Nanobody design against a bacterial PD-(D/E)XK nuclease domain-containing protein

A helical leucine, flanked on both sides by glutamates, was the most distinctive residue of the site studied on this bacterial PD-(D/E)XK nuclease domain-containing protein. The starting nanobody met it with its first and second complementarity-determining regions (CDR1 and CDR2), while CDR3 lay against a neighbouring acidic stretch. All structures and effects of sequence changes were inferred by computational prediction, and none was measured.

Target sequence: MTPQRSGGTRANLSGNRLERFVSEILEEIDYLYIEPNRFLPMRELEQPIYSRQFETGKSIYGKRRFVDLILYHPRLYPECLAIQCKWQASSGSVEEKYPYEVLSIHQNEYDTIIILDGGGYSAGAKQWLTNQSGKNRLKHVFNQGEFANYTNRGNLG

Starting nanobody sequence: QVQLVESGGGLVQAGGSLRLSCAASGFTDSIYVSYWYRQAPGKEREWVAAINNRNGLTRYADSVKGRFTISRDNAKNTVYLQMNSLKPEDTAVYYCNVAVKPYGGKSRDYWGQGTQVTVSA

This is the structural model for those sequences.
């Protein structure tokens, strides 16, 4: 597990913590960062690449939808893999959006992994989201440690 | 000291050709991908071509496909851009850019200083 620094509010840590964690793992296994607007054309170079804040289309409400990370691997993920990061450190309305996210994933053209951590979600919300794992485009729902283990087993290369 | 040095720019008439070179020196880490970009006056910098340094595969912007060719000489650690059938709209400063990745480490970009290409009607 990558070290985490506690030094601020949830807002300082929430959106960037899991993205940084995933990015560091990808960099360690030879993925090259590419800006989002060049990501799709650069797949033709057959180099493992990733990007961040990548637009995948529209949500179920027709709004522009972005994933936190997207990766391409010429052998393992030639059609790409999206990674959505959900950090919820305290109770609140964030978990009310889990069904919206899952439905939006089912509309996009990319297989997706959700990373959920922070510990503040209700048991019911976590269980519901975990039960969506393996359905349609949502391939896995992991916490940070489970994603690290998945990667350590070579599943991303 | 890592360094990228472009050369080969100049003034040429429309329909003519130029070959740009980008010599890389001082790099101890692997160069994964080499790029050419260009920037015309008053415009944003735009990508032109890329080559994967490990497998030789290439990719081109639509505006230059069929006219430009990116290539690499491993012995000279140099990347080339052969520009044929040049048009006035190709006039720009051309930049070499490389993506470098230390083993197990974070990727970084390095840029050359640029070389001017001017295509007269």

Residues were numbered sequentially along each chain rather than by an antibody scheme. Each variant was made from the best design at that point, termed the parent sequence, and compared with it.

Relative to the parent sequence, replacing Lys101 in CDR3 with Gln greatly weakened the predicted association with the target. The lysine had formed a salt bridge with target Glu27, hydrogen-bonded to the backbone of Glu27 and Tyr31, and rested against Asp30. The variant could not be placed reliably on the target. Glutamine is shorter and neutral, so it probably could not satisfy this cluster of carboxylates and carbonyls.

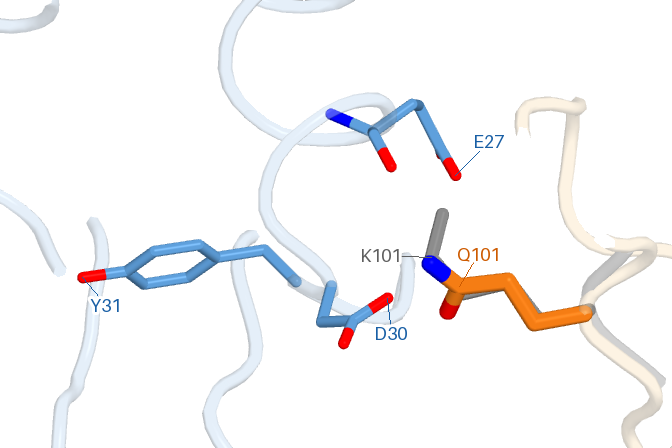
Lys101 to Gln laid onto the earlier pose near target Glu27, Asp30 and Tyr31, with the old side chain gray, the new one orange and target residues blue. Dashes in these pictures mark polar contacts in a single prediction; some don't hold up in repeat predictions, and the text doesn't count them.

All told, the Arg54 to Thr variant, altered in CDR2, was predicted to bind more weakly. Arginine had hydrogen-bonded to target Gln47, whereas threonine made no lasting contact, presumably for lack of reach. Binder Tyr32 also lost its packing against Gln47.

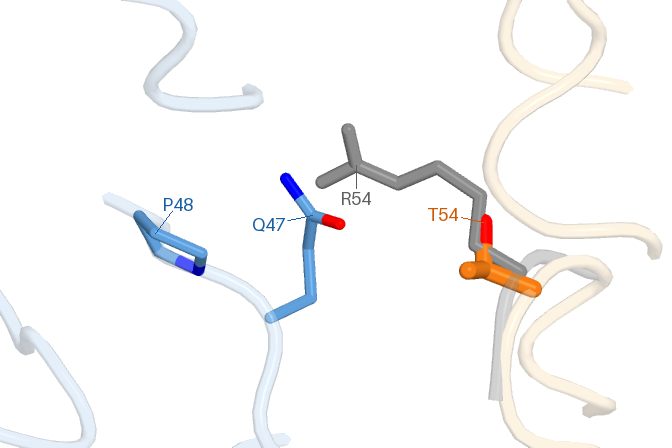
Arg54 to Thr, with target Gln47 and Pro48.

The Gly104 to His replacement in CDR3 seemed to do little to predicted binding, and it was not retained. Glycine had only grazed target Glu28, and histidine found no consistent partner. Contacts shifted around target Leu32, Pro41, Leu45 and Gln47, with gains apparently offsetting losses.

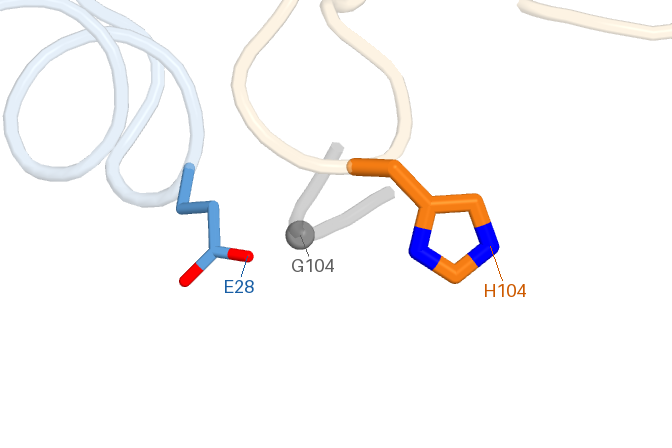
Gly104 to His near target Glu28, with the old binder laid onto the new pose.

The effect of Arg108 to Ala, also in CDR3, was to boost predicted binding, and this variant became the parent sequence. Neither side chain had a steady hold on the target. Elsewhere in the loop, however, Lys101 gained packing against target Leu32, and Ser107 gained a hydrogen bond to the backbone of target Tyr33. The benefit may therefore have been indirect, with the loop settling more closely once the bulky arginine was gone.

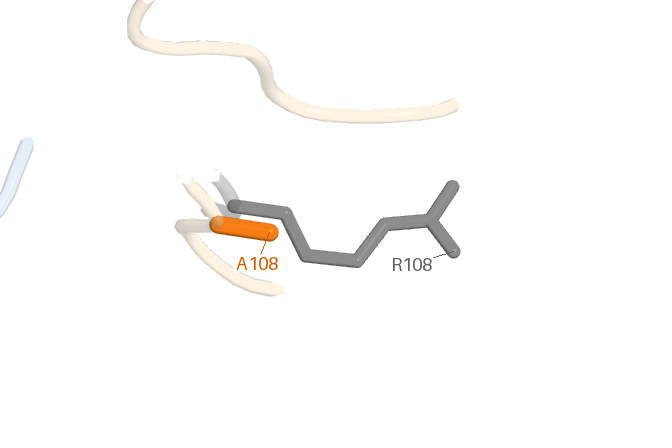
Arg108 to Ala, with no target residue close enough to be drawn.

With the replacement of Tyr32 in CDR1 by Lys, the complex was expected to be much less stable. The tyrosine had hydrogen-bonded to target Asp30 and lain against Asp30, Leu32 and Gln47. Lysine formed a salt bridge with Asp30 but gave up the packing, while binder Arg54 lost its bond to Gln47 and Lys101 lost contact with target Tyr31 and Leu32. A complementary charge apparently could not make up for the surface that the ring had covered.

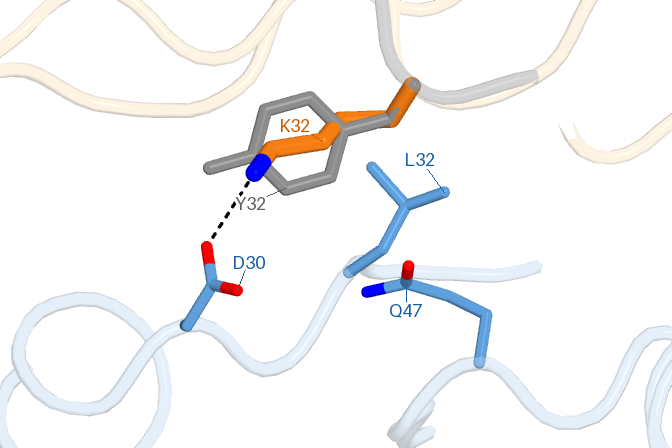
Tyr32 to Lys near target Asp30, Leu32 and Gln47, with the old binder laid onto the new pose.

Compared with the parent sequence, Tyr32 to His weakened the modelled association. Histidine preserved the hydrogen bond to target Asp30, but the smaller, more polar ring did not reproduce the packing. Binder Lys101 and Ser107 also lost their bonds to the target backbone at Tyr31 and Tyr33, respectively. This suggested that engaging Asp30 was not sufficient at this position.

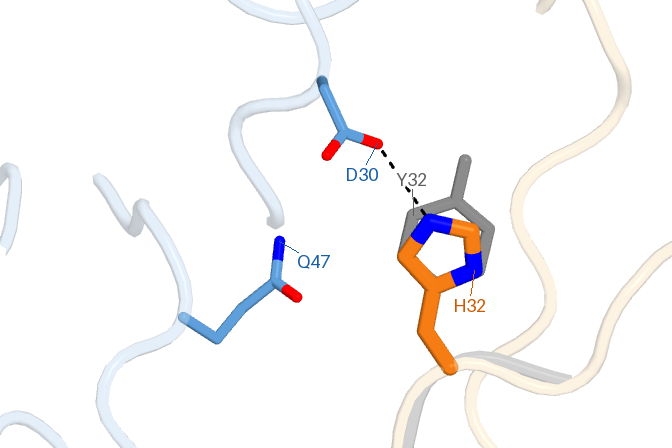
Tyr32 to His near target Asp30 and Gln47, with the old binder laid onto the new pose.

Overall, the variant combining Val33 to Phe in CDR1 with Asn52 to Phe in CDR2 was predicted to bind far more weakly. Valine had packed against target Leu32 and Leu45, and asparagine had both touched Leu45 and hydrogen-bonded to its backbone. No dependable pose emerged for the variant. Phenylalanine cannot supply that hydrogen bond, and the rings may have crowded each other, but this variant could not separate their effects.

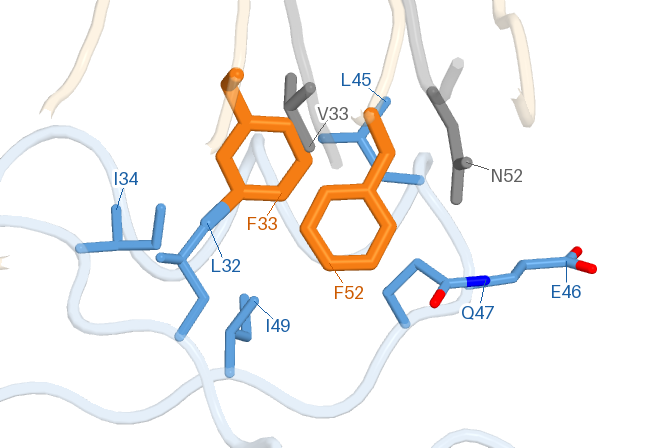
Val33 to Phe and Asn52 to Phe, with target Leu32, Ile34, Leu45, Glu46, Gln47 and Ile49.

The Asp109 to Glu replacement in CDR3 appeared to help predicted binding, and it joined Ala108 in the parent sequence. Aspartate had made no persistent contact, whereas glutamate formed a salt bridge with target Arg38. The charge was unchanged, so the extra methylene probably brought the carboxylate within reach of this basic residue on an otherwise largely acidic site.

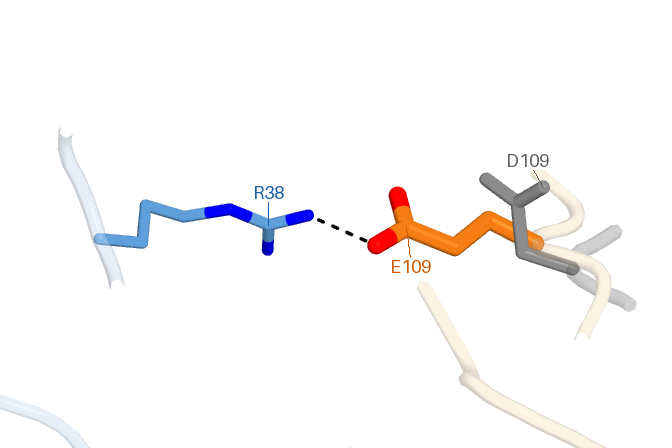
Asp109 to Glu, with target Arg38.

What Asn52 to Gly did was to reduce predicted binding sharply. Glycine only brushed target Leu45 and Gln47, and the hydrogen bond to the Leu45 backbone disappeared. New contacts from binder Tyr32 to the target Asp30 backbone and from Lys101 to Glu27 did not compensate. The asparagine thus seemed to help fix CDR2 against the end of the target helix.

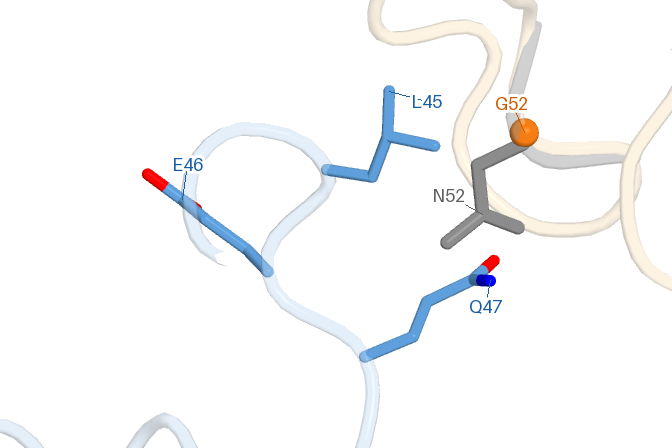
Asn52 to Gly, with target Leu45, Glu46 and Gln47.

Once the binder acquired both Asn97 to Tyr and Lys101 to His in CDR3, the complex was predicted to be far less stable. Asn97 had been only marginally in contact with target Arg38, while Lys101 had engaged Glu27, Asp30, Tyr31 and Leu32. The model gave no trustworthy placement for the variant. Loss of the lysine's charge and reach would agree with the earlier glutamine result, although a contribution from Tyr97 could not be excluded.

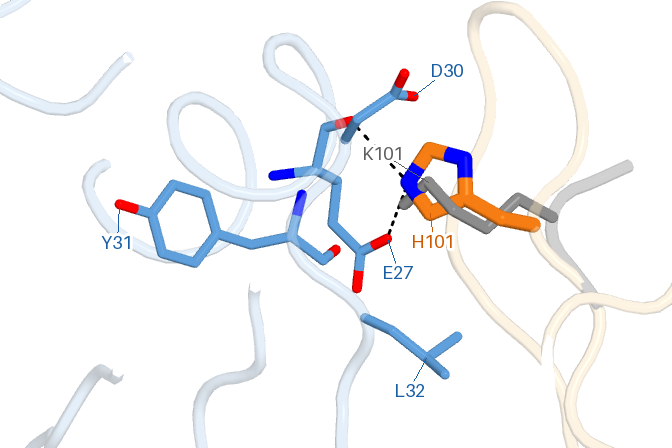
Lys101 to His, with target Glu27, Asp30, Tyr31 and Leu32.

Against the parent sequence, Asn52 to Asp greatly weakened the computed association. No reliable binding arrangement remained, although aspartate is nearly the same size as asparagine. It lacks the amide that can donate a hydrogen bond to the backbone of target Leu45, and it brings negative charge near Glu46. A missing side-chain donor was common to Phe, Gly and Asp, and offered the simplest explanation for all three results.

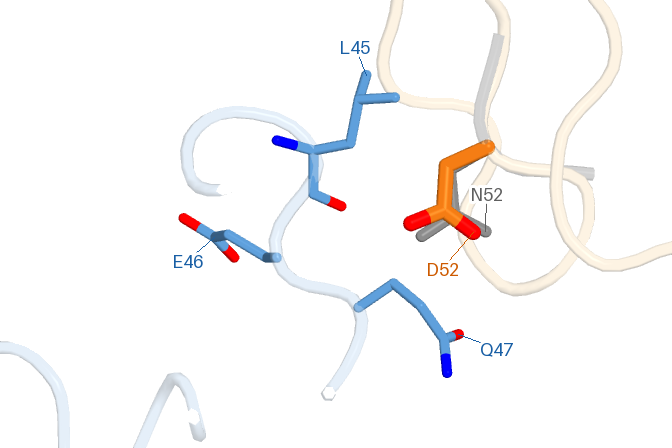
Asn52 to Asp laid onto the earlier pose, with target Leu45, Glu46 and Gln47.

On the whole, the Arg54 to Asn variant was expected to bind much more weakly. In this parent sequence the arginine formed a salt bridge with target Asp30, whereas asparagine scarcely reached Gln47. Binder Tyr32 lost its packing on Asp30 and Ser107 its packing on target Tyr33, though Lys101 gained some against Glu27. As with threonine, a short neutral side chain seemed unable to span the gap.

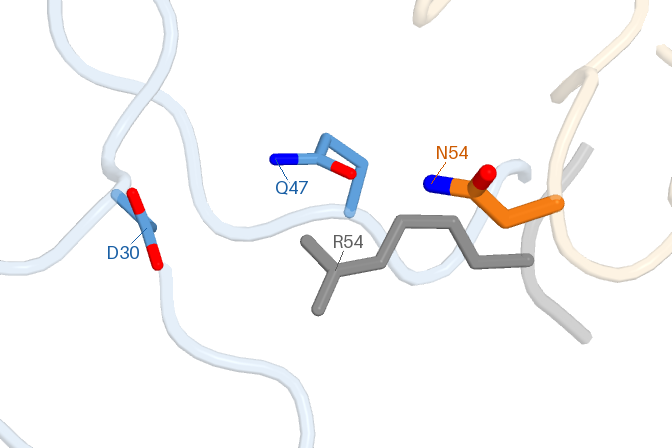
Arg54 to Asn, with target Asp30 and Gln47.

Together, Val33 to Phe and Leu57 to Arg in CDR2 seemed to help predicted binding, and both entered the parent sequence. Valine had by then touched only target Leu45, whereas phenylalanine spread across Leu32, Ile34, Leu45, Gln47 and Ile49, a mostly hydrophobic patch. Arginine kept the leucine's packing on Leu45 and Glu46 and added a salt bridge with Glu46. Either replacement could have supplied the gain. Since Phe33 was accommodated here, the earlier result with paired phenylalanines more likely arose from Phe52 or from the combination.

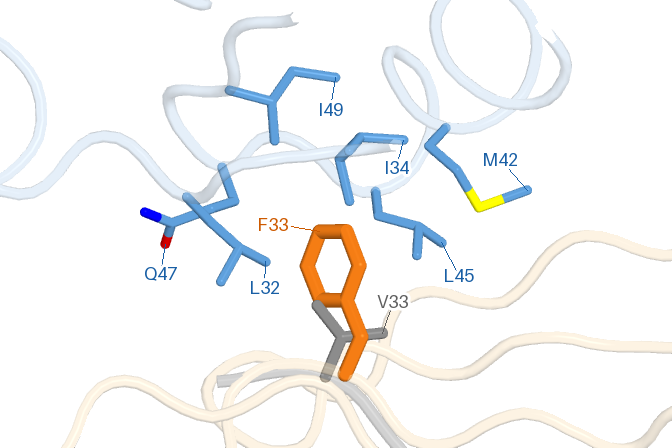
Val33 to Phe, with target Leu32, Ile34, Met42, Leu45, Gln47 and Ile49.

The joint effect of Tyr32 to Trp and Arg57 to Lys was to reduce predicted binding. Tryptophan still covered target Asp30, Leu32 and Gln47 but made no hydrogen bond to Asp30, and lysine kept the packing on Leu45 and Glu46 without the salt bridge. Binder Lys101 let go of target Tyr31 while gaining contacts with Glu27 and Asp30, and Tyr103 also met Asp30. Each replacement removed a polar interaction, so the decline could not be assigned to either alone.

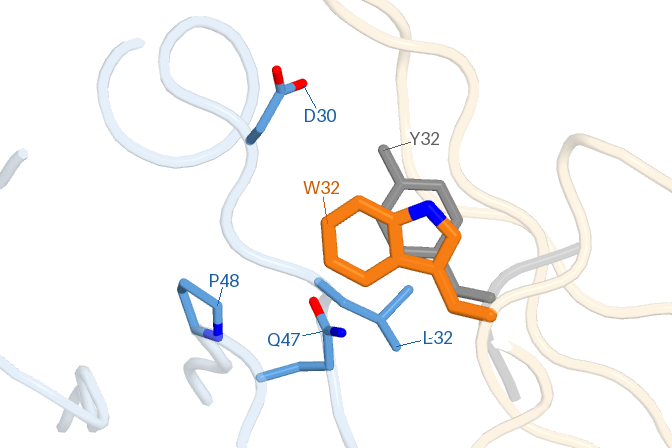
Tyr32 to Trp, with target Asp30, Leu32, Gln47 and Pro48.

Given Tyr32 to Ile together with Lys106 to Arg in CDR3, the complex was predicted to be about as stable as before, and the parent sequence was kept. Isoleucine packed against target Leu32 and Gln47 but left Asp30, and Arg106 merely skimmed Glu27 where the lysine had formed a salt bridge with Glu24. Binder Lys101 lost its bond to the target Tyr31 backbone, while Phe33 gained packing on Met42 and Asn97 a hydrogen bond to Arg38. Beside the Lys and His results, this hinted that packing mattered more at binder position 32 than the bond to Asp30, although the two replacements could have masked each other.

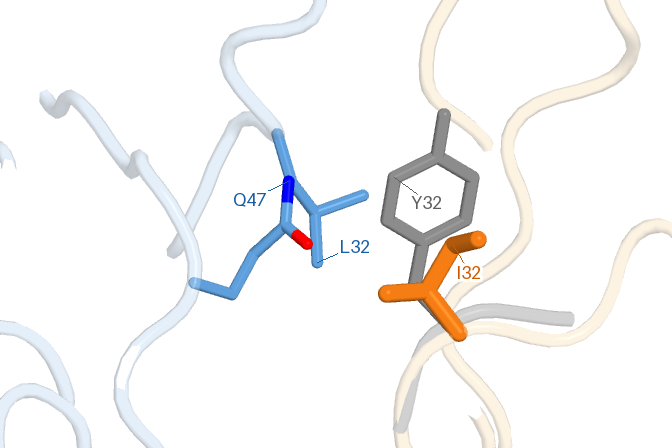
Tyr32 to Ile near target Leu32 and Gln47, with the old binder laid onto the new pose.

The best design overall carried Val33 to Phe, Leu57 to Arg, Arg108 to Ala and Asp109 to Glu. It was predicted to bind far better than the starting nanobody, with a confidently modelled interface.

Final nanobody sequence: QVQLVESGGGLVQAGGSLRLSCAASGFTDSIYFSYWYRQAPGKEREWVAAINNRNGRTRYADSVKGRFTISRDNAKNTVYLQMNSLKPEDTAVYYCNVAVKPYGGKSAEYWGQGTQVTVSA

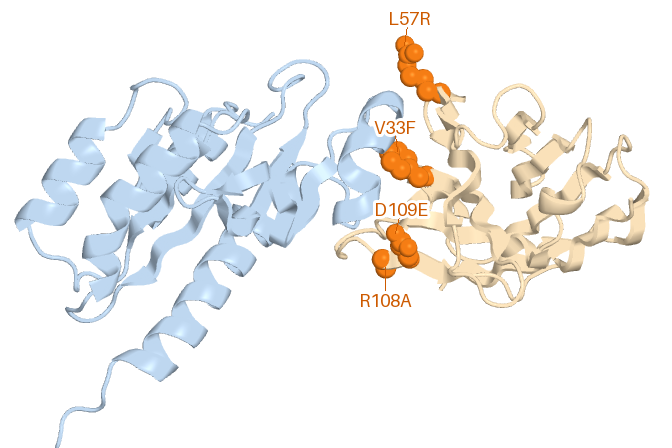
The whole final complex, with the target pale blue, the binder pale orange and the side chains that differ from the start as orange spheres.

The predictions favored a binder with a hydrophobic centre and long charged side chains around it. At the centre, Phe33 covered the target patch around Leu32 and Leu45, and position 32 suited a residue that packed on Leu32 and Gln47, such as Tyr or possibly Ile. Asn52 supplied a neutral donor to the Leu45 backbone. Around these, Lys101 served target Glu27 and the nearby backbone, Arg54 reached Asp30 and Gln47, and Glu109 paired with Arg38. Arg57, favored in combination with Phe33, paired with Glu46, and Ala was preferred to Arg at position 108. Framework Trp47 against target Met42 and Arg59 against Glu44 also contributed contacts but were never varied. The predictions argued against shorter, uncharged residues at binder positions 54 and 101, against losing the amide at 52, and against trading the packing at 32 for a polar contact alone.